Client: The target is a bacterial DUF3783 domain-containing protein. Its site combines an exposed strand edge, greasy side chains and charged helices, so a minibinder has to satisfy backbone hydrogen bonds and cover nonpolar surface without stranding any charges.

The target sequence is: MKERIVCFALGLSGEDMEKGRASFYGLNREIRLDVVAVTEDMLDAQVGKILDGVTAGFEPNNTGKQQSGATALPPDLNQYRVVMVNTMEREQVLQVMRSFKAVLRDPQELIFAVITDTARTWTFGDYIGHLGREHEHMKSRNPG

The starting binder is: SREEVIKKLKELLEKLKKDKYVKFSEEEIKKYYKILTENGFQFSIQFEEENFVIKASDLGEQIEKFLAQ

Folding the sequences together gives this model.
């Protein structure tokens, strides 16, 4: 069994997600990176349940289905671009972060989060809301 | 042990009072992550400036409540 990282991506188009995945492959060929779009119907789903489903059932060649374009989100959440990873291994997180930052616009605005055991108990809506609030809180404490 | 948990939470509380933005070594983040998770604290972890960062603007308040019981 090959080692695998699952990322949930908010606010990235299908093209952006594929660019990030391809960039990661250029840095690390030993680990499979799966990039899963967060869709509106996932916002009420628990992060851990979706993650377990993806981990148990997702294989890269399962349908041949092309990734769809940008995912529609409610307006209050569409201001953020977030990449949520299921690893605490520092090297792996760095490689994911560098991969997306190298190929996406305004890389300083990207939010990278680690899916913790605590986060797994939240819905995606609650998790993303927390990440956004903490991002805005940081900006207000350091306005310059 | 509960005494060790309280000691570590007091240490974390003091760090939060001194710095707006606390960076942790990999060893430190694993320790605090475990303590916070096992004791029901609400937080997230982000990765900024090549470091893990514990994100909870009210973490100090959560710790103070825990210590007061």
């Amino acid at each position: 069994m090959k080692e695998r990282i699952v990322c949930f991506a908010l606010g990235l188009s299908g093209e952006d997600m594929e660019k990030g995945r391809a960039s990661f492959y250029g840095l690390n060929r030993e680990i499979r990176l799966d990039v899963v779009a967060v869709t509106e119907d996932m916002l009420d789903a628990q992060v851990g349940k979706i993650l377990d489903g993806v981990t148990a059932g997702f294989e890269p060649n399962n349908t041949g289905k092309q990734q769809s374009g940008a995912t529609a989100l409610p307006p209050d959440l569409n201001q953020y671009r977030v990449v949520m990873v299921n690893t605490m291994e520092r090297e792996q997180v760095l490689q994911v972060m560098r991969s997306f930052k190298a190929v996406l616009r305004d890389p300083q605005e990207l939010i990278f989060a680690v899916i913790t055991d605590t986060a797994r108990t939240w819905t995606f809506g609650d998790y993303i809301g927390h990440l956004g609030r903490e991002h805005e809180h940081m900006k207000s404490r350091n306005p310059g | 042990s509960r005494e060790e948990v309280i000691k570590k939470l007091k240490e974390l509380l003091e760090k939060l009072k001194k710095d707006k933005y606390v960076k942790f070594s990999e060893e430190e983040i694993k320790k605090y992550y475990k303590i916070l998770t096992e004791n029901g604290f609400q937080f997230s972890i982000q990765f900024e400036e090549e470091n893990f960062v514990i994100k909870a603007s009210d973490l100090g308040e959560q710790i103070e409540k825990f210590l007061a019981q």

Consultant: The structures and effects on binding are all estimates from a prediction model, not measurements. In the starting design, the binder's Ile45 and Phe47 pair their backbones with the target's Val114 and Phe112, joining the two proteins strand to strand. Each variant is compared with the parent sequence, meaning the best binder up to that point.

Client: Explain whether the variant with E50S and K55R gains or loses affinity.

Consultant: Neither; predicted affinity is conserved, and the parent stays. The binder's loop residue 50 gives up its salt bridge to target Arg98 and its packing on Leu94, but keeps a backbone hydrogen bond to Arg90. Binder Arg55 meets target His130 and Glu134 as lysine does. The bridge seems dispensable here, perhaps because water competes well for exposed charges.

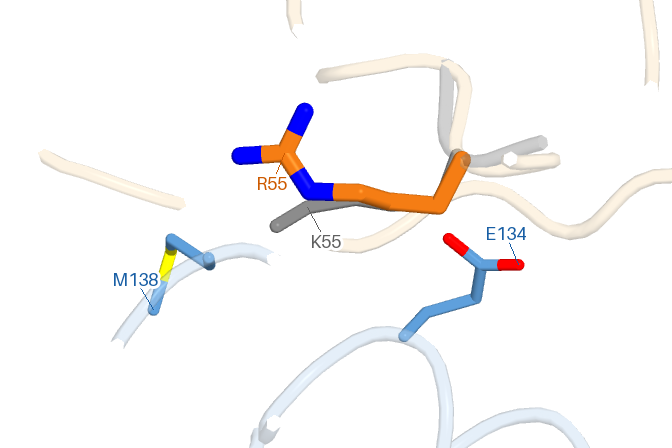
K55R beside target Glu134 and Met138, with the old side chain in gray, the new one in orange and target residues in blue. These views use one predicted model apiece and draw its polar contacts as dashes; some don't hold up in repeat predictions, and the text doesn't count them.

Client: Is my colleague right that the variant with Y33V and Q46R binds more poorly than the parent?

Consultant: No, it is predicted to bind more strongly, and both changes carry forward. In the binder's second helix, Val33 still rests against target Thr116 but lacks the tyrosine's hydrogen bonds to Asp117. On the pairing strand, Arg46 trades the target's Ala113 and Leu131 for packing on Ile111 and a hydrogen bond to His135. Arginine's reach may help, though neither change can be credited alone.

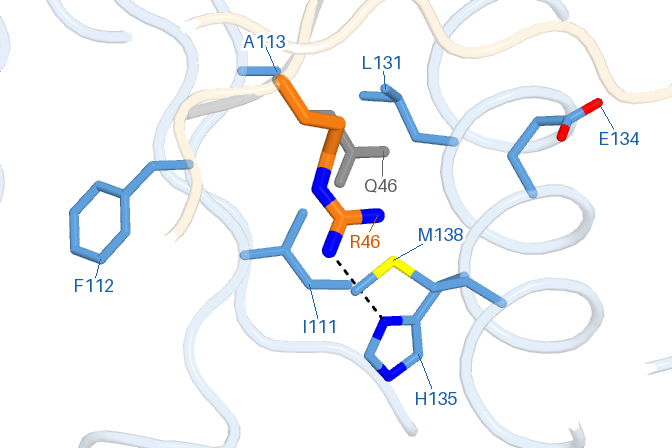
Q46R among target Ile111, Ala113, Leu131, Glu134 and His135.

Client: Hypothetically, would F47W with K55I make the binder worse or better?

Consultant: Much worse, by prediction, so neither is kept. Binder Trp47 touches the same target residues as phenylalanine, Arg90, Val93, Leu94 and Met97, while Ile55 adds contact with target Met138. The contacts don't explain the drop, though the larger ring may fit awkwardly.

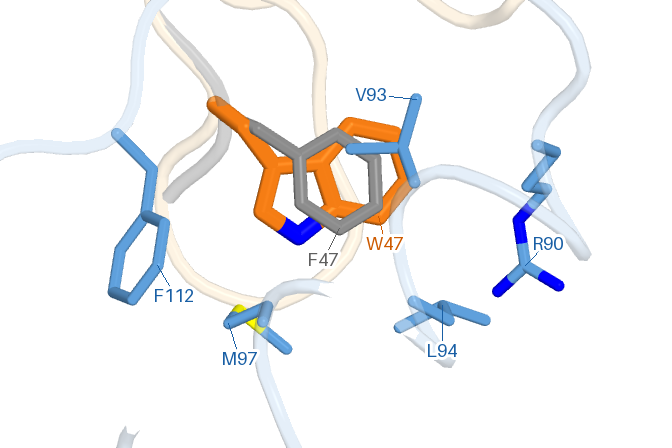
F47W against target Arg90, Val93, Leu94 and Met97.

Client: Do F52R and S57I undermine what the parent already does well?

Consultant: Yes, severely: the prediction no longer places the binder with any confidence, and the parent stays. In the parent, Phe52 of the third strand covers target Met88, Arg90, Val93 and Val114, while loop residue Ser57 hydrogen-bonds to target Glu134. Putting a positive charge into that largely greasy patch is a plausible cause, but losing the serine could contribute.

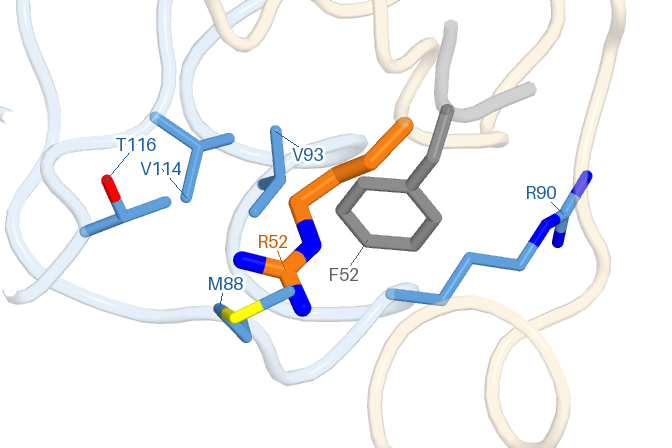
F52R, with the variant laid onto the earlier design's pose, near target Met88, Arg90, Val93 and Val114.

Client: Is the variant with E48K and F52L predicted to strengthen or weaken binding?

Consultant: To weaken it greatly, again with no dependable binding arrangement, so it is dropped. The binder's Glu48 only grazes target Met138, whereas its Phe52 is extensively engaged. Leucine preserves the greasiness, so the flat ring itself may matter, although the charge reversal at 48 is not ruled out.

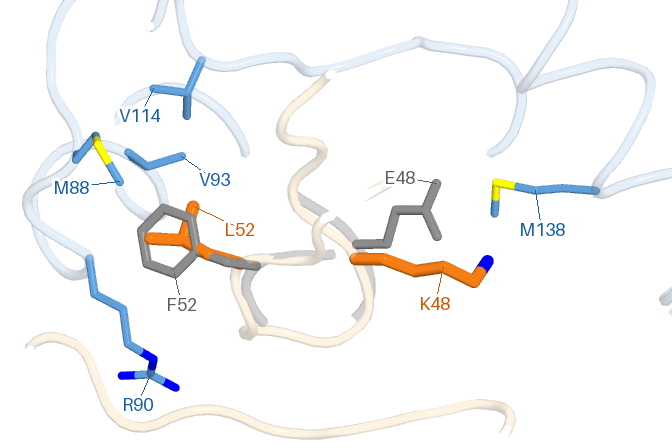
F52L and E48K with target Met88, Arg90, Val93, Val114 and Met138.

Client: Does K20G improve binding?

Consultant: Yes, predicted binding improves, and the change is kept. The parent's loop residue Lys20 has no stable contact, and glycine just brushes target Met138 and Arg141. Elsewhere, binder Ser44 gains a hydrogen bond and Arg46 a salt bridge to target Glu134, while the binder's Lys55 and Ser57 lose backbone hydrogen bonds. Glycine may let the loop settle, or remove an unwelcome positive charge near the target's Arg141.

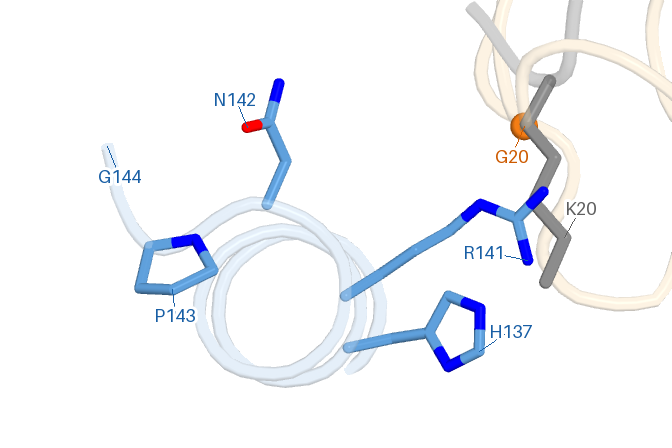
K20G near target His137, Arg141 and Asn142.

Client: Does the variant with E26M and E50D gain or lose affinity?

Consultant: It loses predicted affinity and is set aside. In the binder's second helix, Met26 removes a like-charge pairing with target Glu89, but also the hydrogen bond to the backbone of Arg90. The shorter Asp50 keeps the salt bridge to target Arg98 and loses the one to Arg90. Binder Lys30 also lets go of target Met88 and Glu89. Together these polar losses probably outweigh the relief from repulsion.

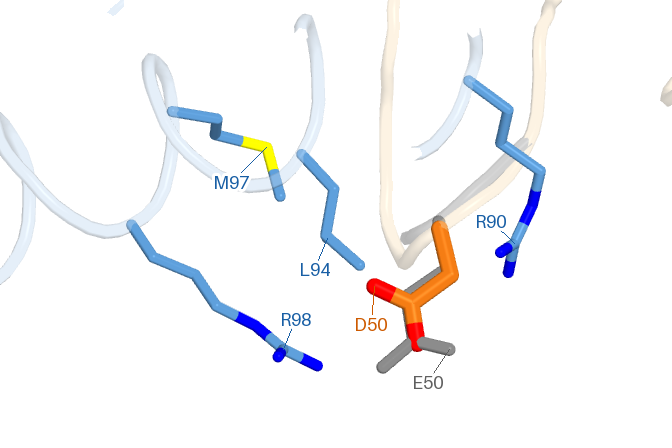
E50D beside target Arg90, Leu94 and Arg98.

Client: My colleague expects the variant with E26D and R46H to bind more poorly. Is that so?

Consultant: No, predicted binding is comparable, and the parent stays. Binder Asp26 swaps the hydrogen bond to target Arg90's backbone for a salt bridge with that residue. His46 leaves target Ile111 for Leu131 and hydrogen-bonds to Glu134 in place of the salt bridge. Both look like even trades.

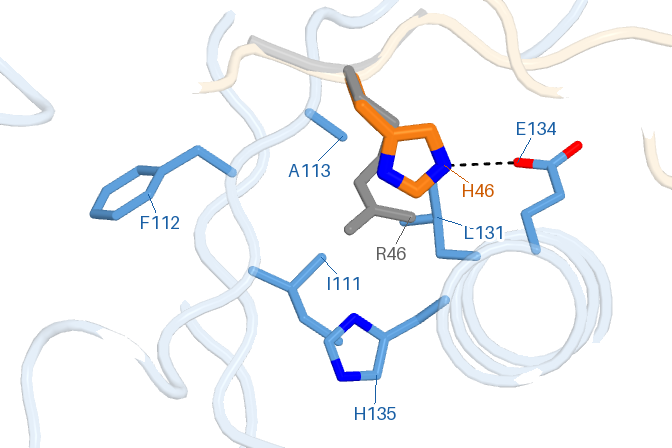
R46H among target Ile111, Leu131, Glu134 and His135.

Client: Would F41K make the binder worse or better?

Consultant: Far worse in the prediction, so Phe41 remains. This binder loop residue only skims target Thr118, and lysine makes no lasting contact. Its neighbors shift: binder Phe43 loses Thr118, while Gln42 picks up target Thr118 and Thr121. So little direct contact can't account for the drop; the ring may instead support the binder's own fold just before the pairing strand.

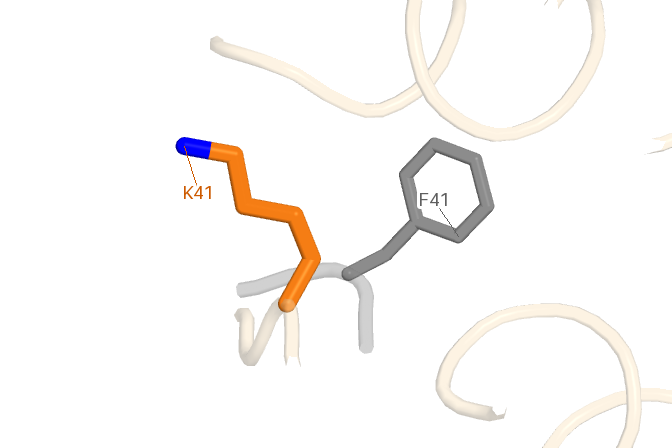
F41K, with no target residue close enough to be drawn.

Client: Do R46F and F52Y undermine the parent?

Consultant: No, the variant is predicted to keep pace, without replacing it. Binder Phe46 gives up the salt bridge but lies against target Ile111, Leu131 and Glu134. Tyr52 loses target Val93, stays on Met88, Arg90 and Val114, and hydrogen-bonds to the backbones of Met88 and Arg90. It seems that 46 needs no charge, and that a ring at 52 can carry a hydroxyl.

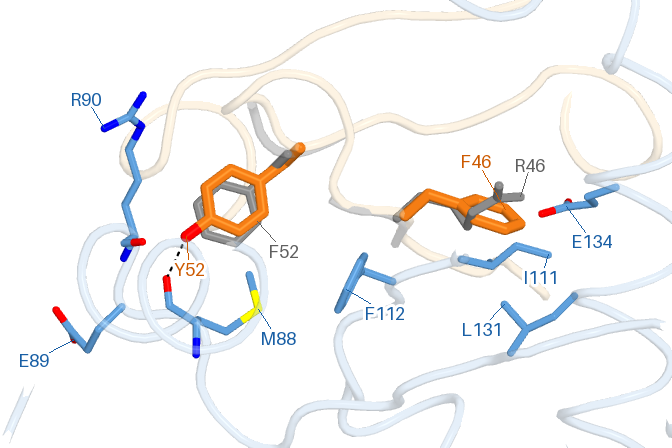
F52Y and R46F with target Met88, Arg90, Ile111, Leu131 and Glu134.

Client: Does F47L strengthen or weaken binding?

Consultant: It is predicted to weaken it sharply and is discarded. Binder Leu47 keeps the backbone pairing with target Phe112 and still touches Val93 and Met97, but no longer reaches Arg90 or Leu94. The binder's Ser44 and Arg46 also lose their bonds to target Glu134. As the only change, it accounts for the drop, probably by leaving the pocket underfilled.

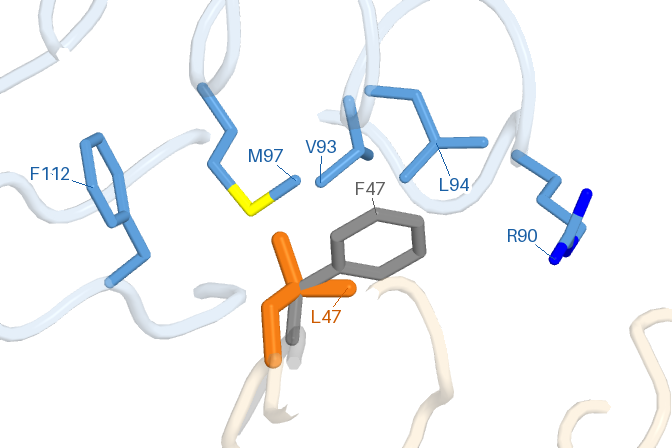
F47L against target Arg90, Val93, Leu94 and Met97.

Client: Do K30Q and K55A improve binding?

Consultant: No, they make predicted binding worse, and both lysines stay. In the binder's second helix, Lys30 lies on target Met88 and forms a salt bridge with Glu89; glutamine retains only a glancing touch on Met88. On the third strand, Ala55 scarcely reaches target Met138, where lysine packs. Lysine's long hydrocarbon stem may be useful at either position.

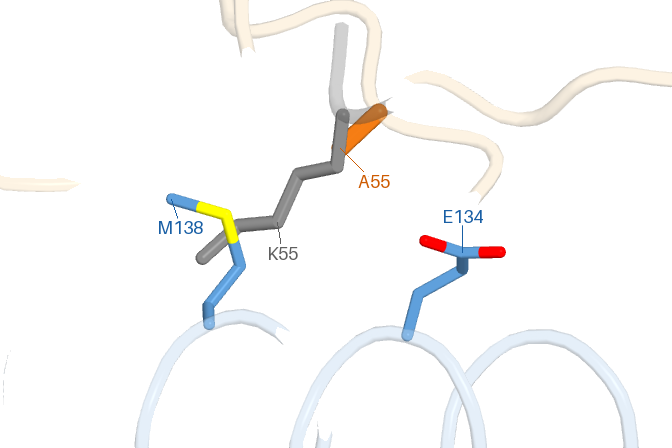
K55A near target Glu134 and Met138.

Client: Explain whether the variant with R46A and F52Y gains or loses affinity.

Consultant: It loses a great deal of predicted affinity, so the parent stands. Binder Ala46 only brushes target Phe112 and Ala113, abandoning Ile111 and Glu134, while Tyr52 makes the same backbone hydrogen bonds as before. Since Tyr52 is tolerated alongside Phe46, the difference points to alanine, which presumably is too short to pack well or bond here.

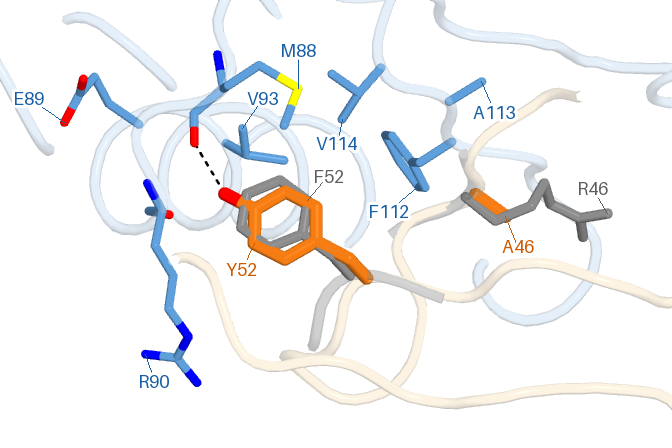
F52Y and R46A with target Met88, Arg90, Phe112, Ala113 and Val114.

Client: Is it true, as my colleague thinks, that F41H with K55R binds more poorly?

Consultant: Yes, much more poorly by prediction, and neither is kept. Binder His41 skims target Thr118 as phenylalanine does, and Arg55 adds target Glu134 to its contact with Met138. However, binder Gln42 loses its hydrogen bond to target Trp122, and Arg46 loses Ile111 and its salt bridge. K55R is tolerated in an earlier variant, so suspicion falls on another polar replacement for Phe41.

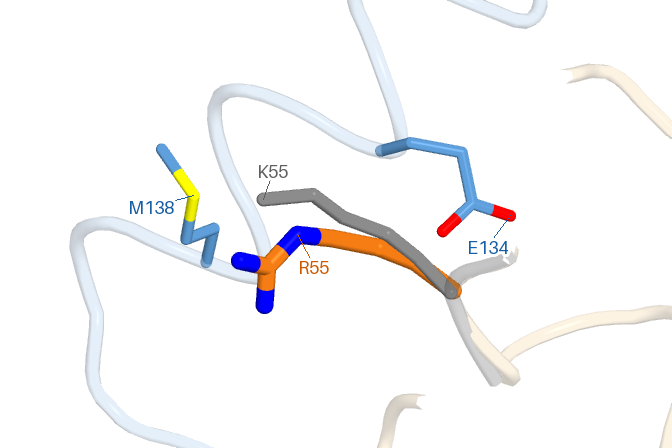
K55R beside target Glu134 and Met138.

Client: Hypothetically, would E26D with F43I be worse or better?

Consultant: Far worse, as modelled, so the parent stays. Binder Asp26 again forms a salt bridge with target Arg90, and Ile43 touches target Thr118 as phenylalanine does. Yet the binder's Thr37 and Gln42 lose their hydrogen bonds to target Thr118 and Trp122. Because E26D is tolerated with R46H, the likelier cause is that branched isoleucine distorts the loop at 43.

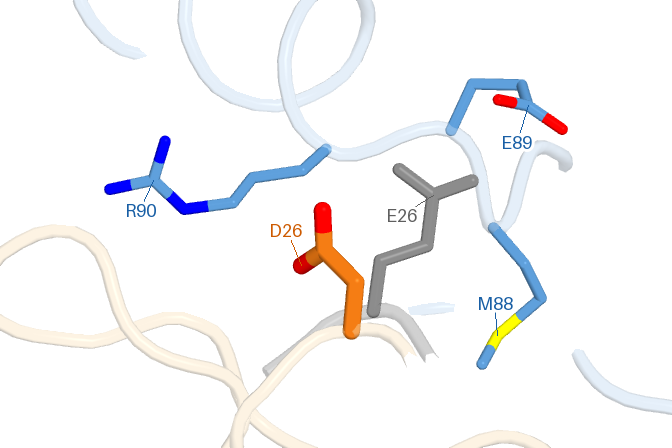
E26D near target Met88, Glu89 and Arg90.

Client: Do Q42W and F47L undermine what the parent does well?

Consultant: Yes, predicted binding falls so far that no reliable placement emerges, and both are dropped. Tryptophan replaces the binder glutamine that hydrogen-bonds to and rests on target Trp122. F47L is already very damaging alone, so all we learn about Trp42 is that it offers no rescue.

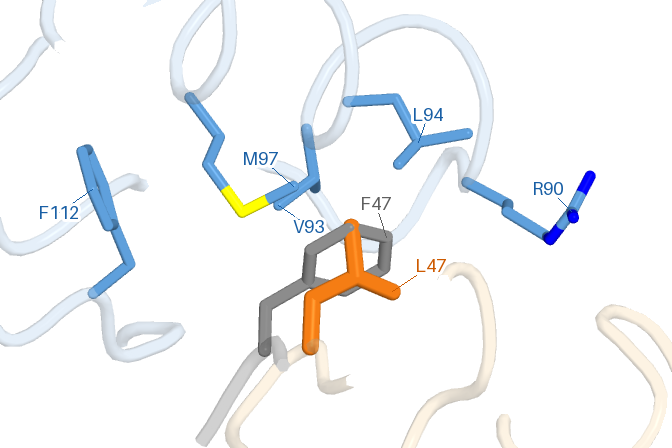
F47L beside target Arg90, Val93, Leu94 and Met97.

Client: Is the variant with S57Y and G60A predicted to strengthen or weaken binding?

Consultant: To strengthen it, and it becomes the parent sequence. Binder Ser57 touches only target Glu134, whereas tyrosine spreads across His130, Arg133, Glu134 and His137 and hydrogen-bonds to Arg133. A ring with a polar tip suits such a helix face. Ala60 makes no steady contact but may stabilize the binder's third helix, so the credit can't be divided.

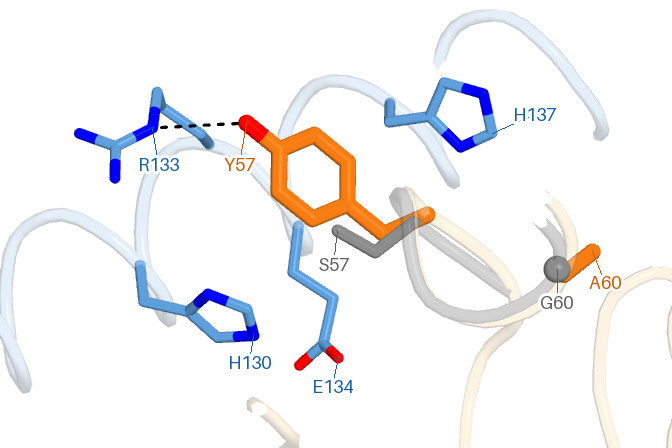
S57Y and G60A with target His130, Arg133, Glu134 and His137.

Client: Do E26Q and Y57V improve binding?

Consultant: No, the pair is predicted to be roughly neutral and isn't adopted. Binder Gln26 turns the like-charge pairing with target Glu89 into a hydrogen bond. Val57 keeps target Glu134 and His137 but loses His130 and Arg133, while binder Ser44 and Asp58 gain hydrogen bonds to His130. Gains may offset losses, or the tyrosine may not be essential.

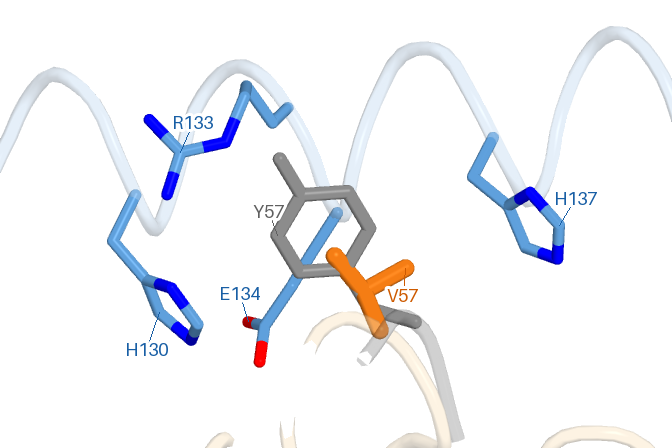
Y57V near target His130, Arg133, Glu134 and His137.

Client: Does the variant with Y21S and R46N gain or lose affinity?

Consultant: It gains predicted affinity, and both changes are kept. On the binder's first strand, Ser21 packs on target Met138, where the parent's tyrosine has no stable contact. Asn46 gives up target Ile111 and Leu131 and holds Glu134 by a hydrogen bond instead of a salt bridge. The backbone of binder Lys18 also gains a hydrogen bond to target Arg141. Smaller side chains may allow a closer fit, though their separate effects are unknown.

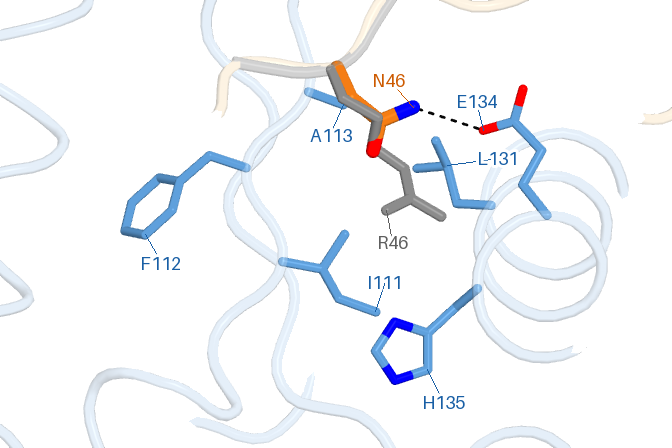
R46N among target Ile111, Leu131, Glu134 and His135.

Client: Which design is best overall?

Consultant: That last variant, which carries K20G, Y21S, Y33V, Q46N, S57Y and G60A relative to the start. It is predicted to bind far better than the starting binder, with a confidently modelled interface.

Its sequence is: SREEVIKKLKELLEKLKKDGSVKFSEEEIKKYVKILTENGFQFSINFEEENFVIKAYDLAEQIEKFLAQ

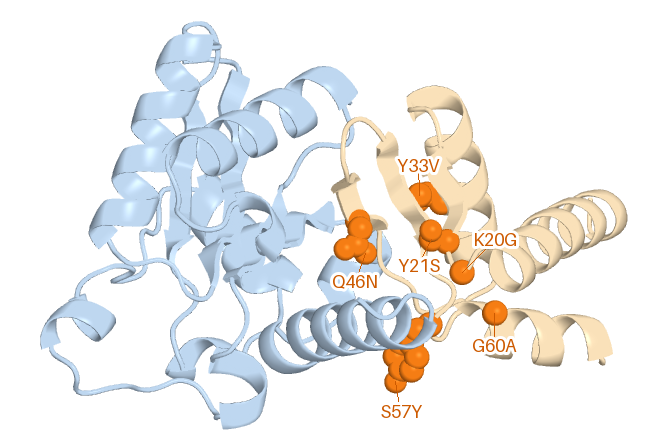
The whole final complex, with the target in pale blue, the binder in pale orange and side chains that differ from the start as orange spheres.

Client: What does this target want from a binder, then?

Consultant: The predictions favor a strand that pairs with target Phe112 and Val114 through binder positions 45 and 47, anchored by aromatic rings. Phenylalanine suits 47, against the target's Arg90, Val93, Leu94 and Met97. Phenylalanine or tyrosine suits 52, over the target's Met88, Arg90 and Val114. Binder Phe41 and Phe43 are also best retained, probably to shape the loop.

Around that core there is more latitude. Position 46 accepts asparagine, arginine, histidine or phenylalanine, all of which reach target Glu134. Polar side chains at 26 and 50, long ones at 30 and 55, and glycine at 20 are favored, and the best design lays Tyr57 along the target's helix.

The predictions argue against leucine at 47, alanine at 46 and polar residues at 41. Less certainly, since they come paired with other changes, they also disfavor tryptophan at 47, isoleucine at 43 and nonaromatic residues at 52.